# Reading a Helical Interface: A Minibinder Against a Nucleotidyl Transferase Domain

The target is a polymerase nucleotidyl transferase domain-containing protein from Nitrospirota, and the sequence shown may be one domain of it. The binder is a 68-residue minibinder that meets the target with two helices.

Target: MATVKQADLAALEIGKKFAERIHALFPDAKVLLYGSAARGEMEEFSDIDIYVEVPDAYDIETIRTQINDIAWGVGFDNDRVIQAVVYRKSDVWDTPRRSSPFIRAVHNEGVVL

Starting binder: NEKRELLEFRADERREKSKNVNYLLRKFKKEIKSGGKSDKIDLQRIKLRSQAYLIVKERIILDELLEQ

Structure prediction before any mutation:
Amino acid sequence: MATVKQADLAALEIGKKFAERIHALFPDAKVLLYGSAARGEMEEFSDIDIYVEVPDAYDIETIRTQINDIAWGVGFDNDRVIQAVVYRKSDVWDTPRRSSPFIRAVHNEGVVL
Amino acid sequence: NEKRELLEFRADERREKSKNVNYLLRKFKKEIKSGGKSDKIDLQRIKLRSQAYLIVKERIILDELLEQ
Repeated sequence: MATVKQADLAALEIGKKFAERIHALFPDAKVLLYGSAARGEMEEFSDIDIYVEVPDAYDIETIRTQINDIAWGVGFDNDRVIQAVVYRKSDVWDTPRRSSPFIRAVHNEGVVL
Repeated sequence: NEKRELLEFRADERREKSKNVNYLLRKFKKEIKSGGKSDKIDLQRIKLRSQAYLIVKERIILDELLEQ
């Protein structure tokens, strides 16, 4: 089934700039746009919701800080707050979290960046 | 139950705080384009960054509590 093309184009452009910065540091990270931006339902002051999943080798607390700093910088430069949540791959897929409503929604509606 | 209702209320508050930070960011950027002061610009940027960080931290905590 093809995903309905509803993503906000401006949010996609901003999200791709963020993902480019992320992949420059973490080339094997999964970066997904989700939430209202992915569904084409953004309001004037909605933030851009992004999910970042990294391989287990990374120190999650250190990279979470780095990723949130990048999200702030890109968001500030593009006039829209980016909210990035960061998970380690095994903390999602090797635990009950893989069945959580949040993880399911992100992967069902998410747009790969 | 009352605990879940409280958590959902806090999640709604967090979302409204995030919308307010977006509003302030854009208002602040418009002021820069209108010739705003350099020192005030630096202070406002620091305050907005701090607000955004606190909102992300709160989101992580609330999301974890609501998923249990």

Both the structures and the effects on binding described here were computed from models, and none of them has been tested at the bench.

## The site

The target surface changed character along its length. One part was acidic: Glu43, Glu44 and Asp47 lay in a loop, with Asp49 on a neighboring strand and Asp79 in another loop. Another part was greasy, with Trp72 and Phe76 on a helix. A strand ran through Gln83 and Val85, and beyond it lay Arg97, Ser100, Pro101 and Phe102.

In the starting model, the binder's helix 1 covered the acidic loop. Its Lys19 formed a salt bridge with target Glu43, its Ser18 hydrogen-bonded to Asp47, and its Asn22 hydrogen-bonded to the backbone of Phe45 and Val81. Helix 2 crossed the greasy part with Leu48, Arg49 and Ala52 against Trp72, then reached Arg97 and Ser100 through Glu64 and Glu67.

Each step below altered the working design, meaning the best design up to that point.

## Step 1: Ala52→Val

Binder residue 52 sat in the middle of helix 2, where the small alanine rested against target Trp72. The change added two methyl groups' worth of bulk without adding polarity.

It was favored by the calculation, and Val52 entered the working design. The valine kept Trp72 and also reached target Val81. A likely reason is that the larger nonpolar side chain buried more greasy surface between those two residues.

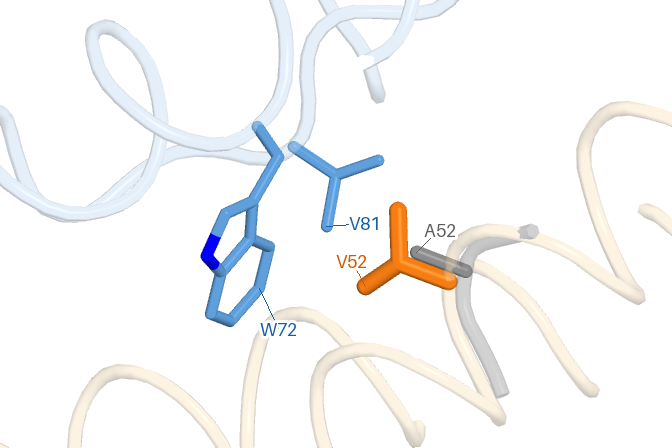
Close-up of Ala52→Val, with the old side chain in gray, the new one in orange, and target residues Trp72 and Val81 in blue. Here and below, any dashes link polar atoms that lie close in one sampled model; the text follows the consensus of the predictions, so the two can differ.

## Step 2: Leu48→Lys

One turn before residue 52, binder Leu48 also lay against target Trp72. This change replaced a nonpolar side chain with a long, positively charged one.

The calculation strongly disfavored it, and Leu48 stayed. The model no longer placed the binder reliably, so there were no new contacts to interpret. Lysine probably paid a cost for bringing its charge to a spot where leucine had offered the ring a purely greasy surface.

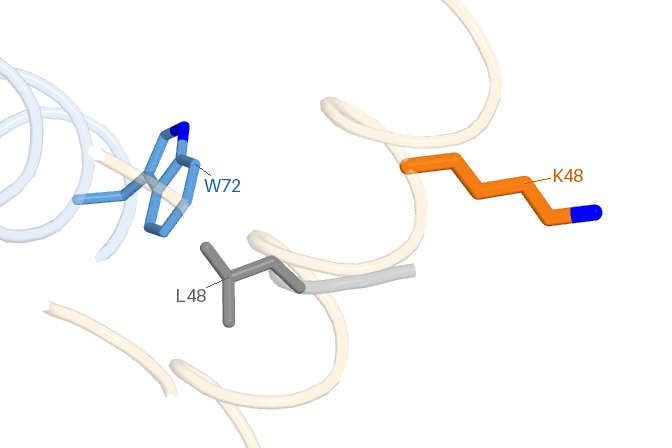
Close-up of Leu48→Lys, with the variant laid onto the earlier design's pose and target residue Trp72 drawn.

## Step 3: Glu64→Arg

Binder Glu64, near the end of helix 2, hydrogen-bonded to target Tyr87 and formed a salt bridge with target Arg97. The change reversed its charge.

The calculation neither favored nor disfavored it, and the working design kept Glu64. Arg64 had no steady contact with the target, as might be expected of a positive side chain near Arg97, and the neighboring Glu67 lost its hydrogen bond to Ser100. Those losses would suggest a penalty, so the contacts do not explain the even result.

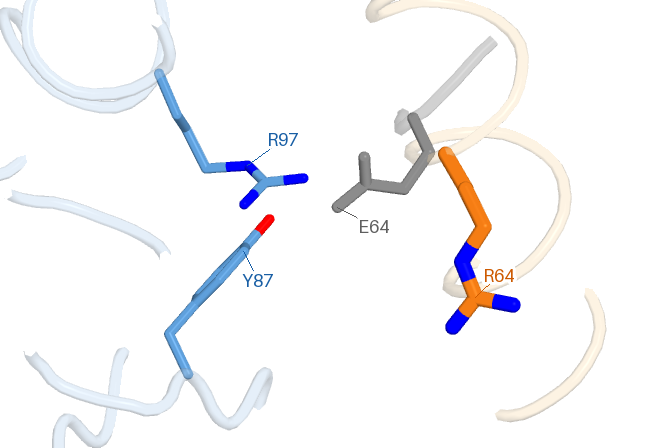
Close-up of Glu64→Arg, with target residues Tyr87 and Arg97 drawn.

## Step 4: Glu67→Asp

Binder Glu67, close to the end of the chain, hydrogen-bonded to target Ser100 and to the backbone of Phe102, and also lay against Phe102. Aspartate kept the negative charge but was one carbon shorter.

The change was favored by the calculation, and Asp67 joined the working design. The new residue made the same contacts as the old. Elsewhere, Arg59 exchanged a hydrogen bond to Tyr34 for a salt bridge with Asp47, Ile60 settled on Val85, and Arg14 and Ser18 lost hydrogen bonds to Gln83. Perhaps the shorter acid suited the space better, but the contacts at 67 do not show it.

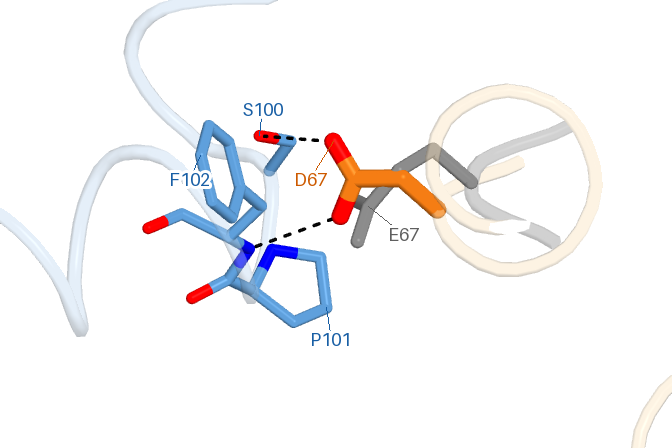
Close-up of Glu67→Asp, with target residues Ser100, Pro101 and Phe102 drawn.

## Step 5: Leu48→Val

This step returned to binder position 48, where leucine lay on target Trp72. Valine was also nonpolar, but smaller.

It was disfavored by the calculation, and Leu48 remained. Val48 still touched Trp72, so the contact was not lost outright. The shorter side chain probably covered less of the large ring.

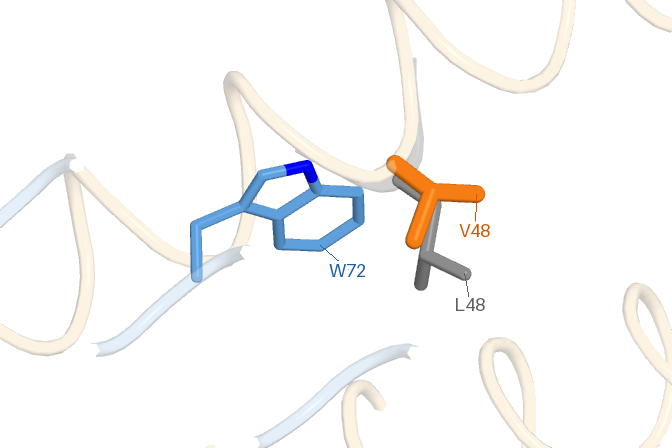
Close-up of Leu48→Val, with target residue Trp72 drawn.

## Step 6: Asn22→Leu

Binder Asn22, on helix 1, was among the busiest residues in the interface. It hydrogen-bonded to the backbone of target Phe45 and Val81 and to Asp47, while lying against Phe45 and Val81. Leucine was similar in size but could not form side-chain hydrogen bonds.

The calculation strongly disfavored the change, and Asn22 was retained. No dependable placement of the binder came out of the model. The likeliest reason is that polar groups on the target were left without their partner.

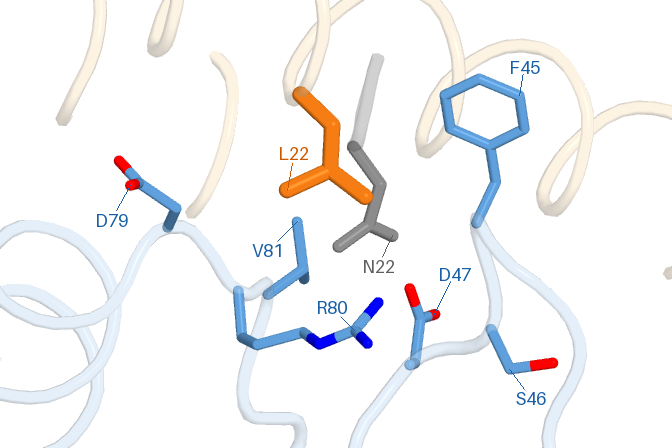
Close-up of Asn22→Leu, with target residues Phe45, Ser46, Asp47, Asp79, Arg80 and Val81 drawn.

## Step 7: Asp67→Leu

Asp67, introduced at step 4, held target Ser100 and the backbone of Phe102 through hydrogen bonds. The change put a greasy side chain in its place.

It was disfavored by the calculation, and Asp67 stayed. Leu67 lay against target Arg97 and Ser100 instead. Salt bridges from Arg26 to Glu44 and from Arg59 to Asp47 also disappeared. Leucine could not replace the hydrogen bonds of the acid, which probably counted against it.

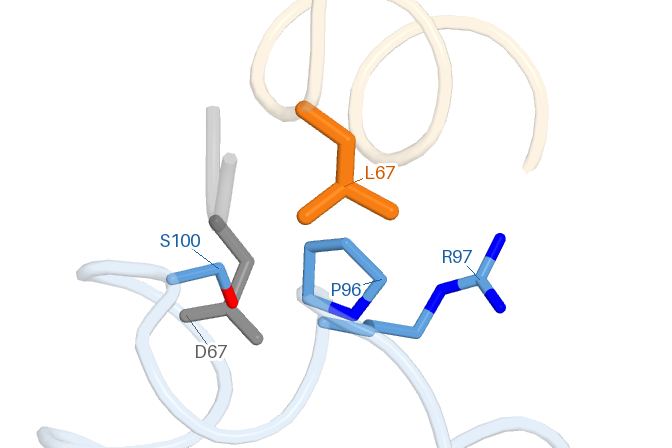
Close-up of Asp67→Leu, with the old binder laid onto the new pose and target residues Pro96, Arg97 and Ser100 drawn.

## Step 8: Ser18→Asp

Binder Ser18, one turn before Asn22 on helix 1, hydrogen-bonded to target Asp47. The change brought in a negative charge.

The calculation strongly disfavored it, and Ser18 was kept. The binder again had no trustworthy position in the model. Repulsion between two acids, Asp18 on the binder and Asp47 on the target, is the probable cause.

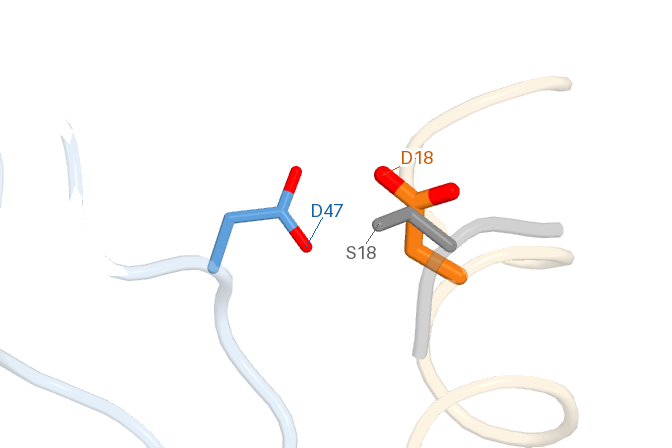
Close-up of Ser18→Asp, with the variant laid onto the earlier design's pose and target residue Asp47 drawn.

## Step 9: Val56→Ile + Ile60→Val

These two changes lay one turn apart on helix 2. Binder Val56 rested on target Gln83, and Ile60 on target Val85. The pair swapped the two side chains, making 56 larger and 60 smaller.

The calculation rated the result about even with the working design, which kept Val56 and Ile60. Ile56 still touched Gln83, while Val60 had no steady contact, perhaps because it was shorter. Tyr53 gained Asn68, and Arg14 and Ser18 gained hydrogen bonds to Gln83, but three salt bridges to the acidic loop were lost. Since the changes came together, their separate effects cannot be told apart.

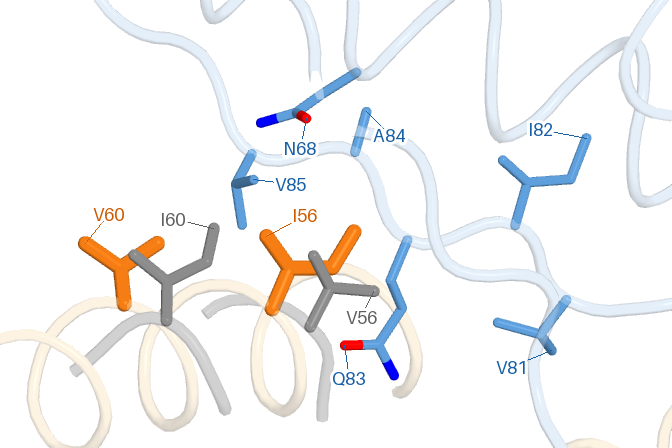
Close-up of Val56→Ile + Ile60→Val, with target residues Asn68, Val81, Ile82, Gln83, Ala84 and Val85 drawn.

## Step 10: Arg49→Lys

Binder Arg49 lay against target Trp72 and formed a salt bridge with target Asp69. Lysine preserved the positive charge on a different head group.

The change made next to no difference to the calculation, and Arg49 stayed. Lys49 kept Trp72 but not the salt bridge, while Tyr53 gained contact with Asn68. The link to Asp69 may therefore have contributed little to predicted binding.

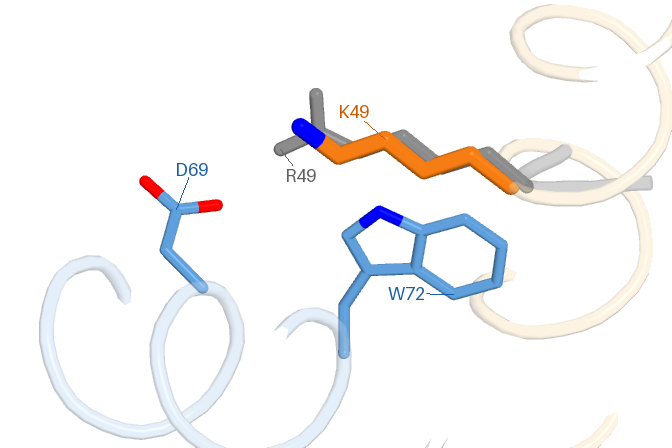
Close-up of Arg49→Lys, with target residues Asp69 and Trp72 drawn.

## Step 11: Asp67→Met

Asp67 came up again, still hydrogen-bonded to target Ser100 and the backbone of Phe102. Methionine was longer, flexible and uncharged.

It was disfavored by the calculation, leaving Asp67 in place. Met67 touched target Tyr87, Arg97 and Ser100, more residues than the aspartate had, yet without its hydrogen bonds. As with leucine, the loss of those polar links probably outweighed the added greasy contact. Some neighboring contacts also shifted, including the loss of Ile60 against Val85.

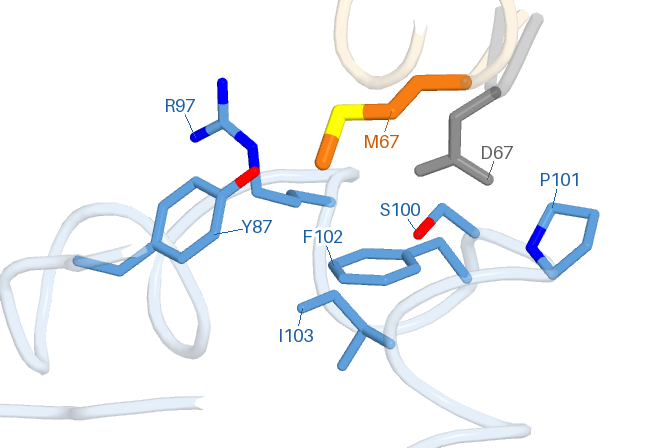
Close-up of Asp67→Met, with target residues Tyr87, Arg97, Ser100, Pro101, Phe102 and Ile103 drawn.

## Step 12: Ile60→Leu

Binder Ile60 lay against target Val85. Leucine had the same number of atoms in a different branching pattern.

The calculation saw little to choose between them, and Ile60 was retained. Leu60 still touched Val85, although Arg26 lost its salt bridge with Glu44. The equal size and greasiness of the two side chains probably account for the similar result.

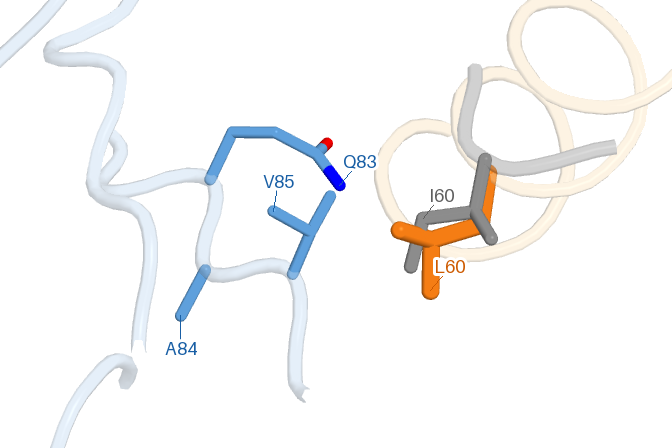
Close-up of Ile60→Leu, with target residues Gln83, Ala84 and Val85 drawn.

## Step 13: Tyr23→Ile + Val56→Leu

Here the two changes fell on different helices. Binder Tyr23, on helix 1, lay against target Phe45, and Val56, on helix 2, against target Gln83.

Together they were favored by the calculation, and both entered the working design. Ile23 kept its contact with Phe45, while Leu56 touched Asn68 as well as Gln83. The longer leucine may have helped through that extra reach, but the pair was never separated, so neither change can claim the credit. Arg59 moved from Asp47 back to Tyr34.

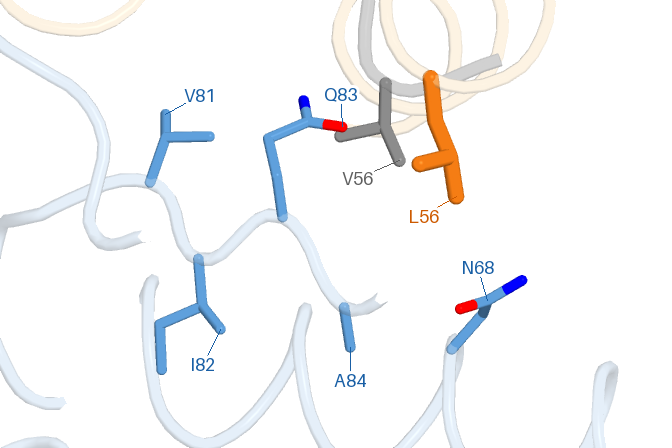
Close-up of Val56→Leu, with target residues Asn68, Val81, Ile82, Gln83 and Ala84 drawn.

## Step 14: Asp63→Ile

Binder Asp63, one turn before Asp67 on helix 2, had no steady contact with the target. The change replaced its charge with a branched, greasy side chain.

It was favored by the calculation, and Ile63 was carried forward. The isoleucine lay against target Phe102, and Arg59 now rested on Tyr34. The backbones of Val52 and Leu56 also gained hydrogen bonds to Gln83. New nonpolar contact with an aromatic ring is the likely benefit.

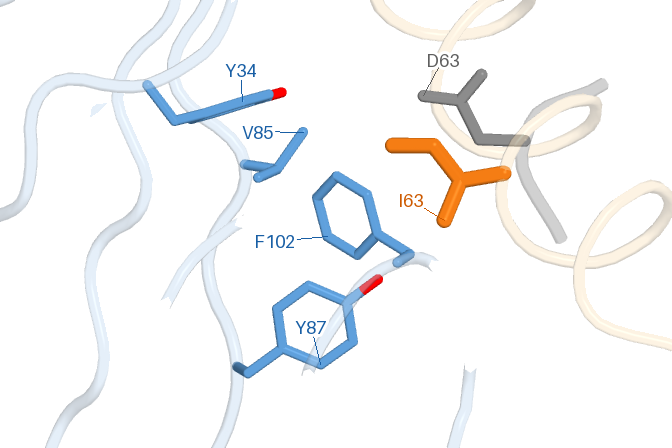
Close-up of Asp63→Ile, with target residues Tyr34, Val85, Tyr87 and Phe102 drawn.

## Step 15: Ile32→Met

Binder Ile32, toward the end of helix 1, made only marginal contact with target Phe76. Methionine offered a longer, more flexible greasy side chain.

The calculation gave no clear preference, and Ile32 stayed. Met32 did settle against Phe76, but this contact at the edge of the interface seemingly added little.

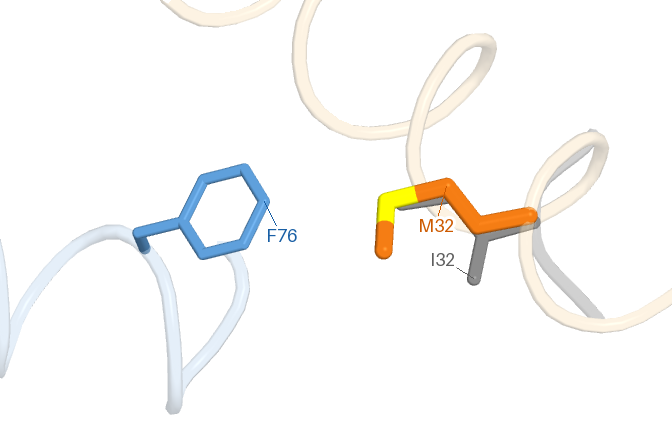
Close-up of Ile32→Met, with target residue Phe76 drawn.

## Step 16: Ser18→Leu

Ser18 was still hydrogen-bonded to target Asp47. This change gave the position a larger, nonpolar side chain.

It was disfavored by the calculation, and Ser18 remained. Leu18 touched target Asp47, Val81 and Gln83, but hydrogen bonds to Asp47 from both residue 18 and Asn22 were gone, as was the salt bridge from Arg14. Greasy contact was probably a poor exchange for polar links to an acid.

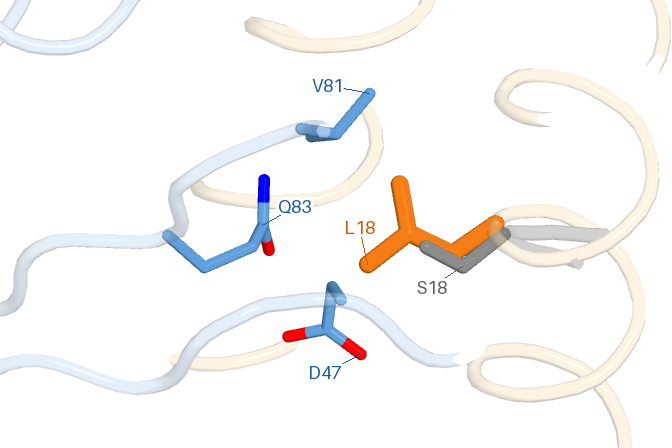
Close-up of Ser18→Leu, with target residues Asp47, Val81 and Gln83 drawn.

## The resulting design

The best design was the one reached at step 14. It carried Ile23, Val52, Leu56, Ile63 and Asp67, and the calculation strongly favored it over the starting binder.

Final binder: NEKRELLEFRADERREKSKNVNILLRKFKKEIKSGGKSDKIDLQRIKLRSQVYLILKERIILIELLDQ

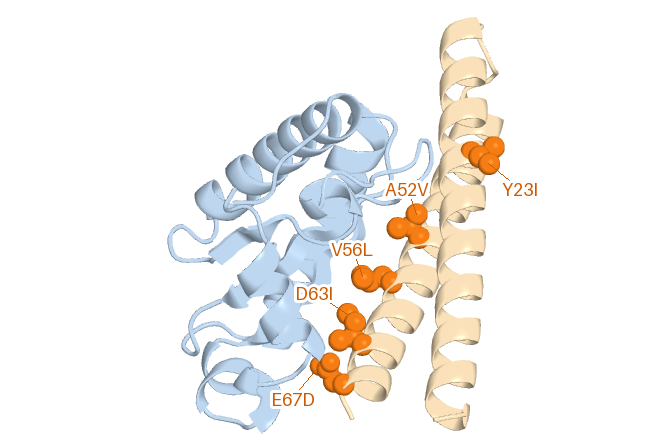
The whole final complex, with the target in pale blue, the binder in pale orange, and the side chains that differ from the start shown as orange spheres.

## What this target wants from a binder

The predictions favor a binder that changes its chemistry along the site. Against the acidic loop, helix 1 wants small or medium polar side chains at 18 and 22. Serine at 18 met Asp47, and both an acid and a leucine there were disfavored. Asparagine at 22 served backbone groups as well as Asp47, and leucine could not stand in for it. Basic residues at 14, 19, 26, 29 and 59 matched the surrounding acids in the final model, though none of them was varied.

Around Trp72, helix 2 wants greasy side chains of sufficient size: leucine at 48, where valine and lysine both fared worse, and valine rather than alanine at 52. Position 49 accepted either arginine or lysine.

Near Phe102, the predictions favor isoleucine at 63 and a short acid at 67. Aspartate there did better than glutamate, leucine or methionine, so extra greasy contact was no substitute for its hydrogen bonds.

Other positions teach less. Leucine at 56 and isoleucine at 23 were favored only as a pair. Position 60 tolerated leucine, position 32 tolerated methionine, and position 64 tolerated even a reversed charge. The main things to avoid are a negative charge facing Asp47, a greasy side chain where the target needs a hydrogen-bonding partner, and a charged or undersized residue at 48 over Trp72.